Researcher: The target is a bacterial response regulator with a CheY-like receiver domain and an HD-GYP domain, possibly shown only in part.

Target sequence: MHMTTLPTRRILLISQEKAVQEITQICLETVANCEVLTADSGNEGIAKAETQQVNAILLDLDEMTVDPDWRAIVQTLQNNPATRRIPVILLTTTEHSKDLPQFNQTGVRAAIAKSFDLLTLASQVAAALEWN

Starting minibinder: SERRERLKRIIRALEELLEKAAEEIRAAGNSPEGDEARRRYRDLLSNYREYRELLREEEERERRRRQ

Predicted structure:
């Protein structure tokens, strides 16, 4: 009881785009002092969320949107007691943000437009997660 | 410096995203997908220019410290 370990904030980033992974990881680790884990697919992300101790999930809805339905990924996370309390933030293009009412019905914490400005991305993620 | 190397990594990643967006523009033409790719290209280019300037400033700072 003498020692208190400060919690390391751990974010799981799910994205199929290596360049997005790299930029986002650098921004969050540098500015928000987070540990960032990556997953290249929804299935890998779900498995890591179940087995790693993550404090938040960033789900990249990237881009030409040829990927699996993001709603299915979110639903899977919410149906599993091991992962249902982990907040999910969607990284979207600006145009996807106009569909935000649908996001509220899925229970995601927020949808944030992808901005690769270092301070903007990190501050928006921290604000959405209510991290000080 | 560690900062200089981080900036270079970001710039390289932005170059990859710019090339991908350019390919999508060529493939999609004047479709809604092409319009989306053009917007993405412009945003990426803005970020790219910003990071290139930061790198230039950092290299100049390192040069002055050595003189």
């Amino acid at each position: 009881m003498h020692m208190t370990t400060l919690p390391t904030r751990r974010i799981l980033l799910i994205s199929q785009e290596k360049a997005v992974q790299e930029i986002t990881q650098i921004c969050l680790e540098t500015v928000a002092n987070c540990e960032v884990l990556t997953a290249d697919s929804g299935n890998e992300g779900i498995a890591k969320a179940e087995t790693q101790q993550v404090n938040a999930i960033l789900l990249d809805l990237d881009e030409m949107t040829v990927d699996p339905d993001w709603r299915a990924i979110v639903q899977t996370l919410q149906n599993n007691p091991a992962t249902r309390r982990i907040p999910v933030i969607l990284l979207t293009t600006t145009e996807h943000s106009k569909d935000l009412p649908q996001f509220n019905q899925t229970g995601v914490r927020a949808a944030i437009a992808k901005s690769f400005d270092l301070l903007t991305l990190a501050s928006q993620v921290a604000a959405a997660l209510e991290w000080n | 410096s560690e900062r200089r190397e981080r900036l270079k990594r970001i710039i390289r990643a932005l170059e990859e995203l710019l090339e991908k967006a350019a390919e999508e523009i060529r493939a999609a033409g004047n479709s809604p997908e092409g319009d989306e790719a053009r917007r993405r290209y412009r945003d990426l280019l803005s970020n790219y220019r910003e990071y290139r300037e930061l790198l230039r400033e950092e290299e100049e700072r390192e040069r002055r410290r050595r003189q």

All structures and binding changes here are computed predictions, not measurements.

What happens with tyrosine in place of the binder's Glu36 and leucine in place of Asn47, both in helix 2?

Modeller: The design ranks lower. Glu36 sat near the target's like-charged Glu95, and Asn47 lay against its Phe116. With both replaced, the model cannot place the binder reliably, and neither edit can be singled out.

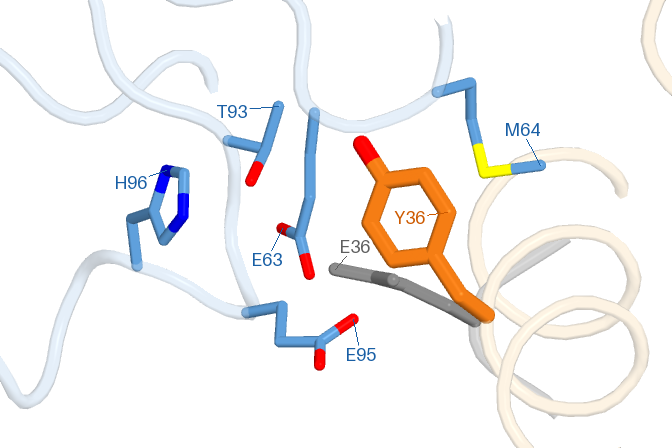
Tyrosine in place of Glu36 near Thr93 and Glu95, with the old side chain gray, the new one orange and target residues blue. The close-ups each come from a single predicted structure, whose polar contacts are dashed; a bond that most other predictions lack is treated as absent in the text.

Researcher: And asparagine in place of Glu24 in helix 1, with tyrosine in place of Arg40 in helix 2?

Modeller: Predicted affinity is much higher, making this the best design so far. Glu24 touched the target's Met64 but sat near its negative Glu63, whereas neutral Asn24 makes no lasting contact. Arg40 only grazed Glu63, while the tyrosine ring rests on the target's Thr93 and Phe116. Less repulsion and better packing may both contribute.

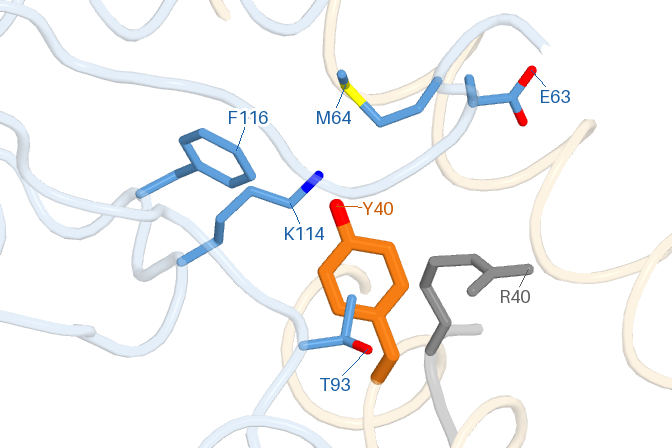
Tyrosine in place of Arg40, with the target's Glu63, Thr93 and Phe116.

Researcher: Isoleucine in place of Ala13, in helix 1?

Modeller: It ranks far lower. Alanine nestles against the target's Ala19, Glu22 and Ile23, and isoleucine leaves the binding arrangement uncertain. There is probably too little room for a branched side chain.

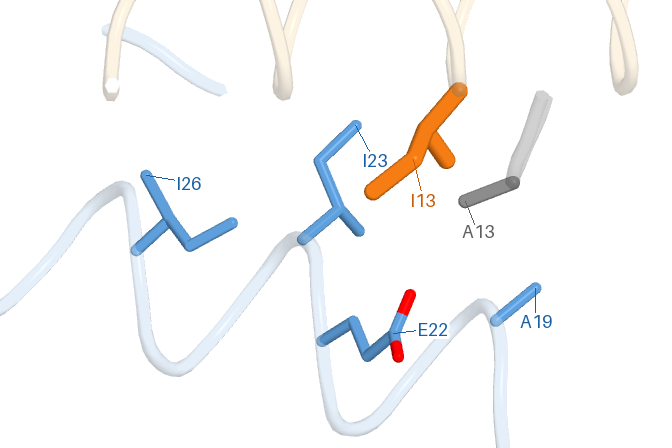
Isoleucine in place of Ala13, with the target's Ala19, Glu22 and Ile23.

Researcher: What about methionine in place of Ala13, plus tyrosine in place of Asn47?

Modeller: That is less likely to bind, by the model. The binder sits differently: Met13 meets the target's Ile26 instead of alanine's partners, and Tyr47 reaches Ile23 and Leu118 as well as Phe116. Added bulk at either position could cause the shift.

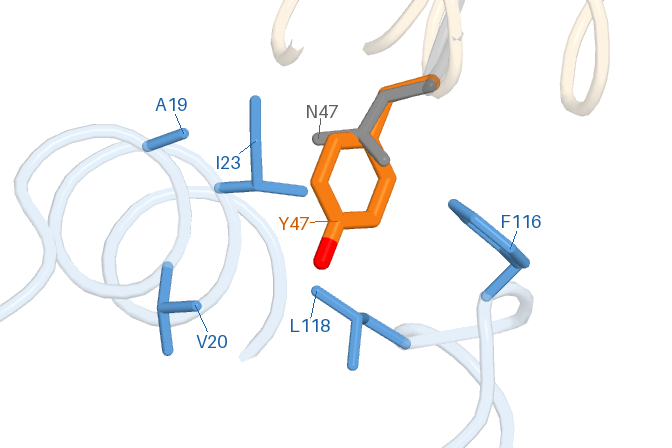
Tyrosine in place of Asn47 near the target's Ile23, Phe116 and Leu118, with the old binder laid onto the new pose.

Researcher: Glycine in place of Glu50, in helix 2?

Modeller: The ranking is about the same, so Glu50 stays. Glycine removes a negative charge near the target's Asp117 and makes no stable contact. Perhaps the repulsion is minor, or glycine's poor helix-forming tendency offsets the relief.

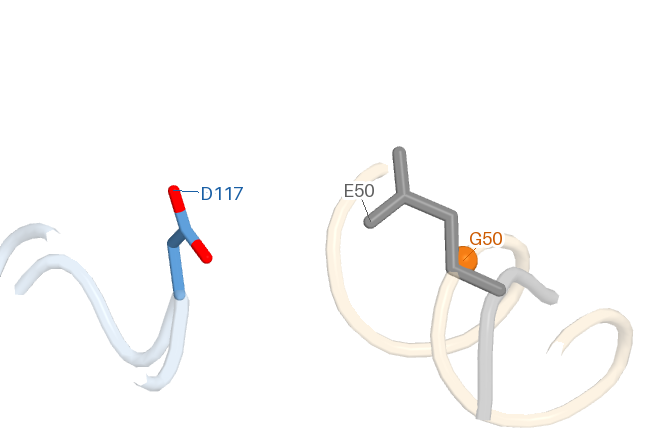
Glycine in place of Glu50, with the target's Asp117.

Researcher: Aspartate in place of Asn47?

Modeller: Predicted affinity is essentially unchanged, and Asn47 stays. The similarly sized aspartate keeps the contact with the target's Phe116 and adds a hydrogen bond to its backbone, to no apparent benefit.

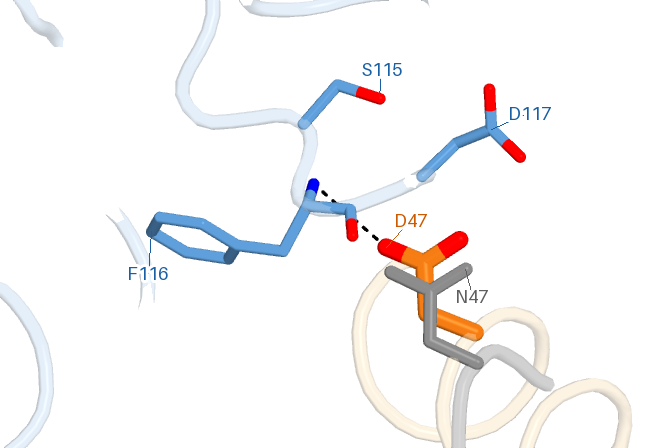
Aspartate in place of Asn47, with the target's Ser115, Phe116 and Asp117.

Researcher: Serine in place of Ile10, in helix 1?

Modeller: The model makes this far less likely to bind. Isoleucine lies against the target's Ile26, while small, polar serine only brushes Ile23 and Ile26. The binder's Tyr51 also loses its hydrogen bond to the target's Leu118 backbone, suggesting that this hydrophobic contact steadies the wider interface.

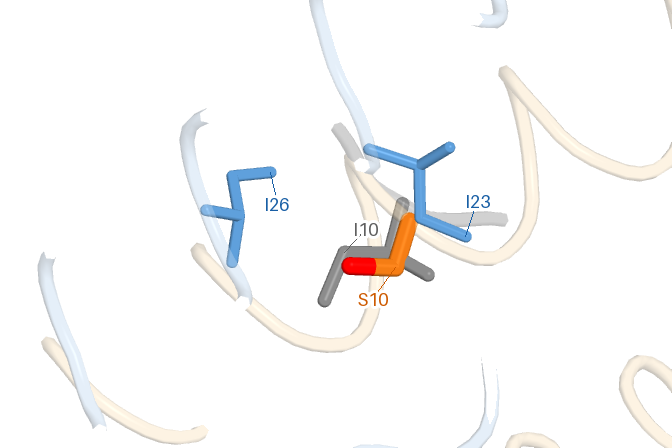
Serine in place of Ile10, with the target's Ile23 and Ile26.

Researcher: Phenylalanine in place of Leu7, in the same helix?

Modeller: Predicted affinity is higher, and this becomes the best design so far. Leucine had no consistent contact, while the larger ring just reaches the target's Leu118. So light a touch does not fully explain the gain.

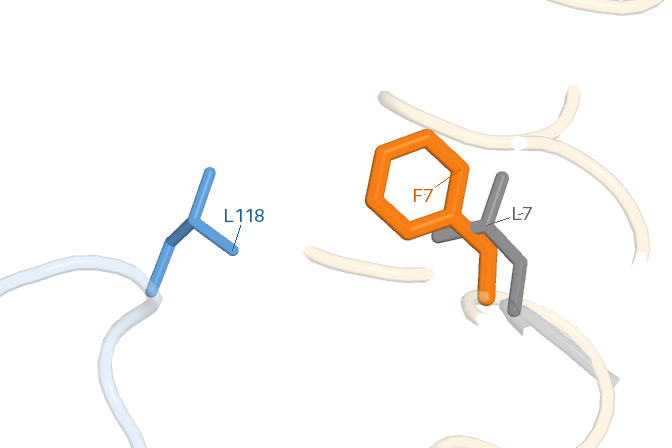
Phenylalanine in place of Leu7, with the target's Leu118.

Researcher: Then leucine in place of Phe7, with tryptophan in place of Tyr51 in helix 2?

Modeller: The pair ranks far lower. Leu7 gives up the touch on the target's Leu118. Tyr51 hydrogen-bonded to the backbones of both Phe116 and Leu118, but tryptophan keeps only the Phe116 bond and no longer nestles against that residue. The binder's Asn47 gains a contact, while Ala13, Leu14 and Leu17 lose some. Undoing Phe7 probably costs something, and tryptophan may fit poorly too.

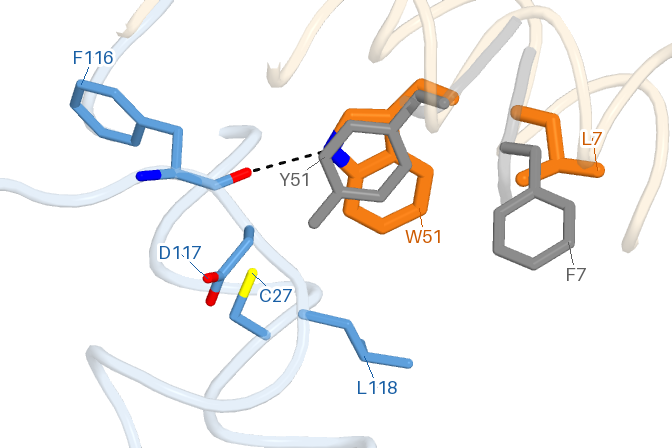
Tryptophan in place of Tyr51 and leucine in place of Phe7, with the target's Phe116 and Leu118.

Researcher: Asparagine in place of Leu14, in helix 1?

Modeller: Predicted affinity is much lower. Leucine bridges the target's Ile23 and Phe116, and with asparagine no dependable complex emerges. A polar amide likely suits this oily patch badly.

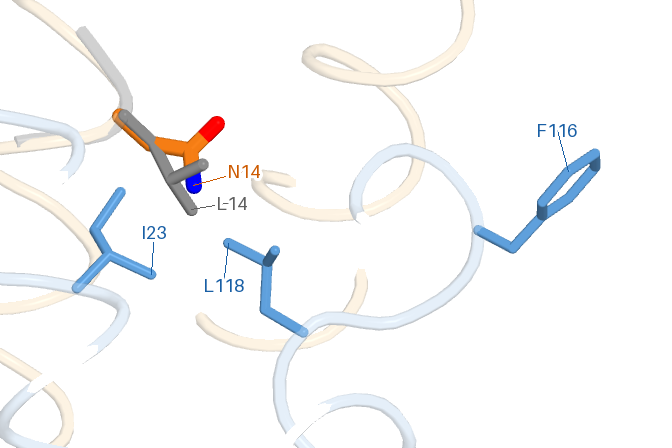
Asparagine in place of Leu14, with the target's Ile23, Phe116 and Leu118.

Researcher: Serine in place of Asn47?

Modeller: It ranks about level, so Asn47 remains. Serine trades the contact with the target's Phe116 for hydrogen bonds to the Ser115 and Asp117 backbone. This loop seems to accept various small polar partners.

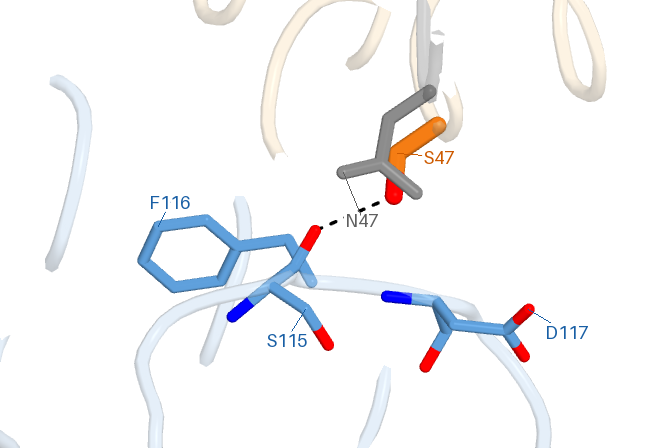
Serine in place of Asn47, with the target's Ser115, Phe116 and Asp117.

Researcher: Phenylalanine in place of Arg6, in helix 1?

Modeller: That is much less likely to bind, by the model. Arginine lay along the target's Ile26, and with phenylalanine the binder's placement becomes doubtful. A rigid ring may not fit where a flexible chain does.

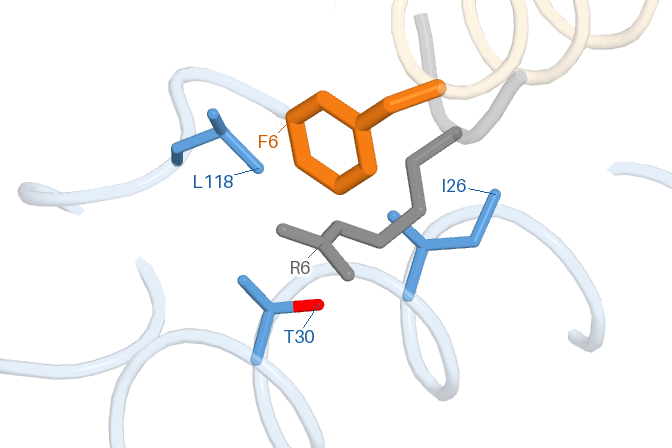
Phenylalanine in place of Arg6, with the target's Ile26 and Thr30.

Researcher: Valine in place of Glu36?

Modeller: This ranks higher and is now the best design so far. Glutamate only skimmed the target's Thr93 and Thr94, whereas valine settles against Thr93 and Glu95. The binder's Asn24 now hydrogen-bonds to the target's Glu63 and touches Met64, and Tyr40 also meets Glu63. A compact, uncharged side chain plausibly lets this end sit closer to the acidic surface.

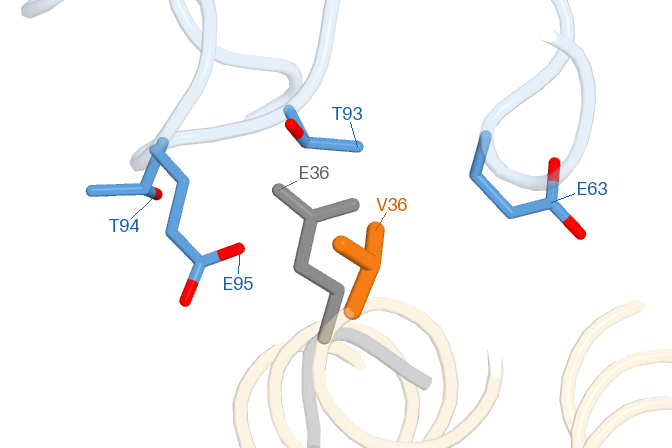
Valine in place of Glu36, with the target's Glu63, Thr93 and Glu95.

Researcher: Leucine in place of Asn47, by itself?

Modeller: Predicted affinity is lower. In the best design so far, Asn47 both touches the target's Phe116 and hydrogen-bonds to its backbone. Leucine contacts Phe116 and Asp117 but cannot make that bond, and the binder's Leu44 loses Phe116. Given the aspartate and serine results, small and polar looks preferable.

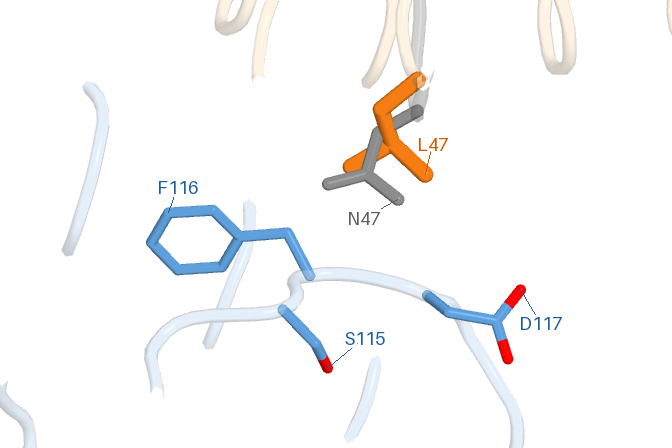
Leucine in place of Asn47, with the target's Phe116 and Asp117.

Researcher: Methionine in place of Leu14, with histidine in place of Tyr40?

Modeller: The model ranks it lower. Methionine only grazes leucine's target partners, Ile23 and Phe116. Histidine keeps tyrosine's contact with the target's Lys114 but exchanges Glu63 for Thr93. Other contacts shift both ways, with the binder's Leu17 and Leu44 losing Val20 and Phe116, respectively. Looser hydrophobic packing may be responsible, though the edits cannot be separated.

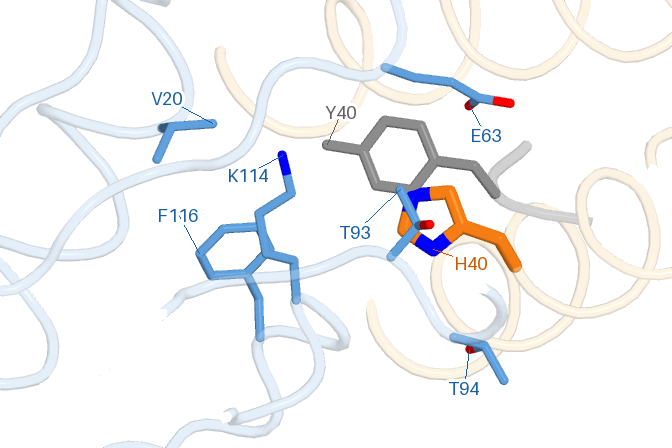
Histidine in place of Tyr40, with the target's Glu63, Thr93 and Lys114.

Researcher: Methionine in place of Arg6, with isoleucine in place of Glu16, both in helix 1?

Modeller: Predicted affinity is higher, so both are kept. Flexible methionine retains arginine's contact with the target's Ile26 and adds Thr30. Isoleucine sits against the target's Ala19, which glutamate hardly reached. Either or both may help by extending the hydrophobic face.

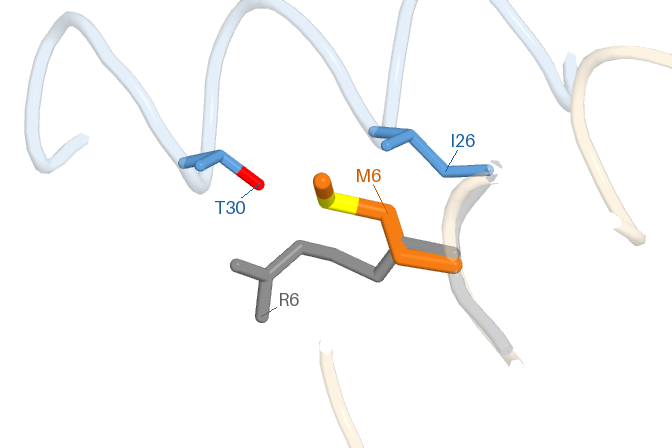
Methionine in place of Arg6, with the target's Ile26 and Thr30.

Researcher: Which design is best overall?

Modeller: That last one, which ranks far above the start and has a confidently predicted interface. It carries Met6, Phe7, Ile16, Asn24, Val36 and Tyr40.

Final sequence: SERREMFKRIIRALEILLEKAAENIRAAGNSPEGDVARRYYRDLLSNYREYRELLREEEERERRRRQ

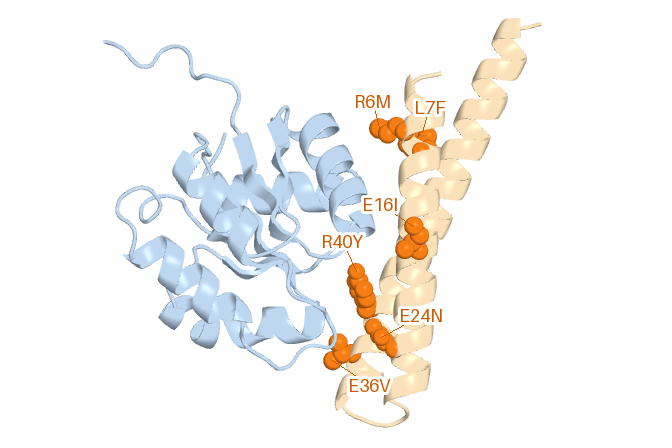
The final complex, with the target pale blue, the binder pale orange and side chains that differ from the start as orange spheres.

Researcher: What does this target want from a binder?

Modeller: The predictions favor a hydrophobic helix 1 face over the target's Ala19, Ile23, Ile26 and Phe116. That means small Ala13 amid Ile10, Leu14 and Leu17, with Phe7 near the target's Leu118. Met6 and Ile16, favored as a pair, extend the face.

On helix 2, they favor Leu44 against the target's Phe116, with Tyr51 and a small polar residue at 47 bonding to that loop's backbone. Near the target's Glu63 and Glu95, they favor uncharged Val36 and the pairing of Asn24 with Tyr40. The binder's Arg9, Lys20 and Arg39 form salt bridges with the target's Glu22, Glu17 and Glu95, though no edit tests them.

The predictions argue against bulk at binder position 13, a rigid ring at 6, polar residues at 10 or 14, and larger hydrophobic ones at 47.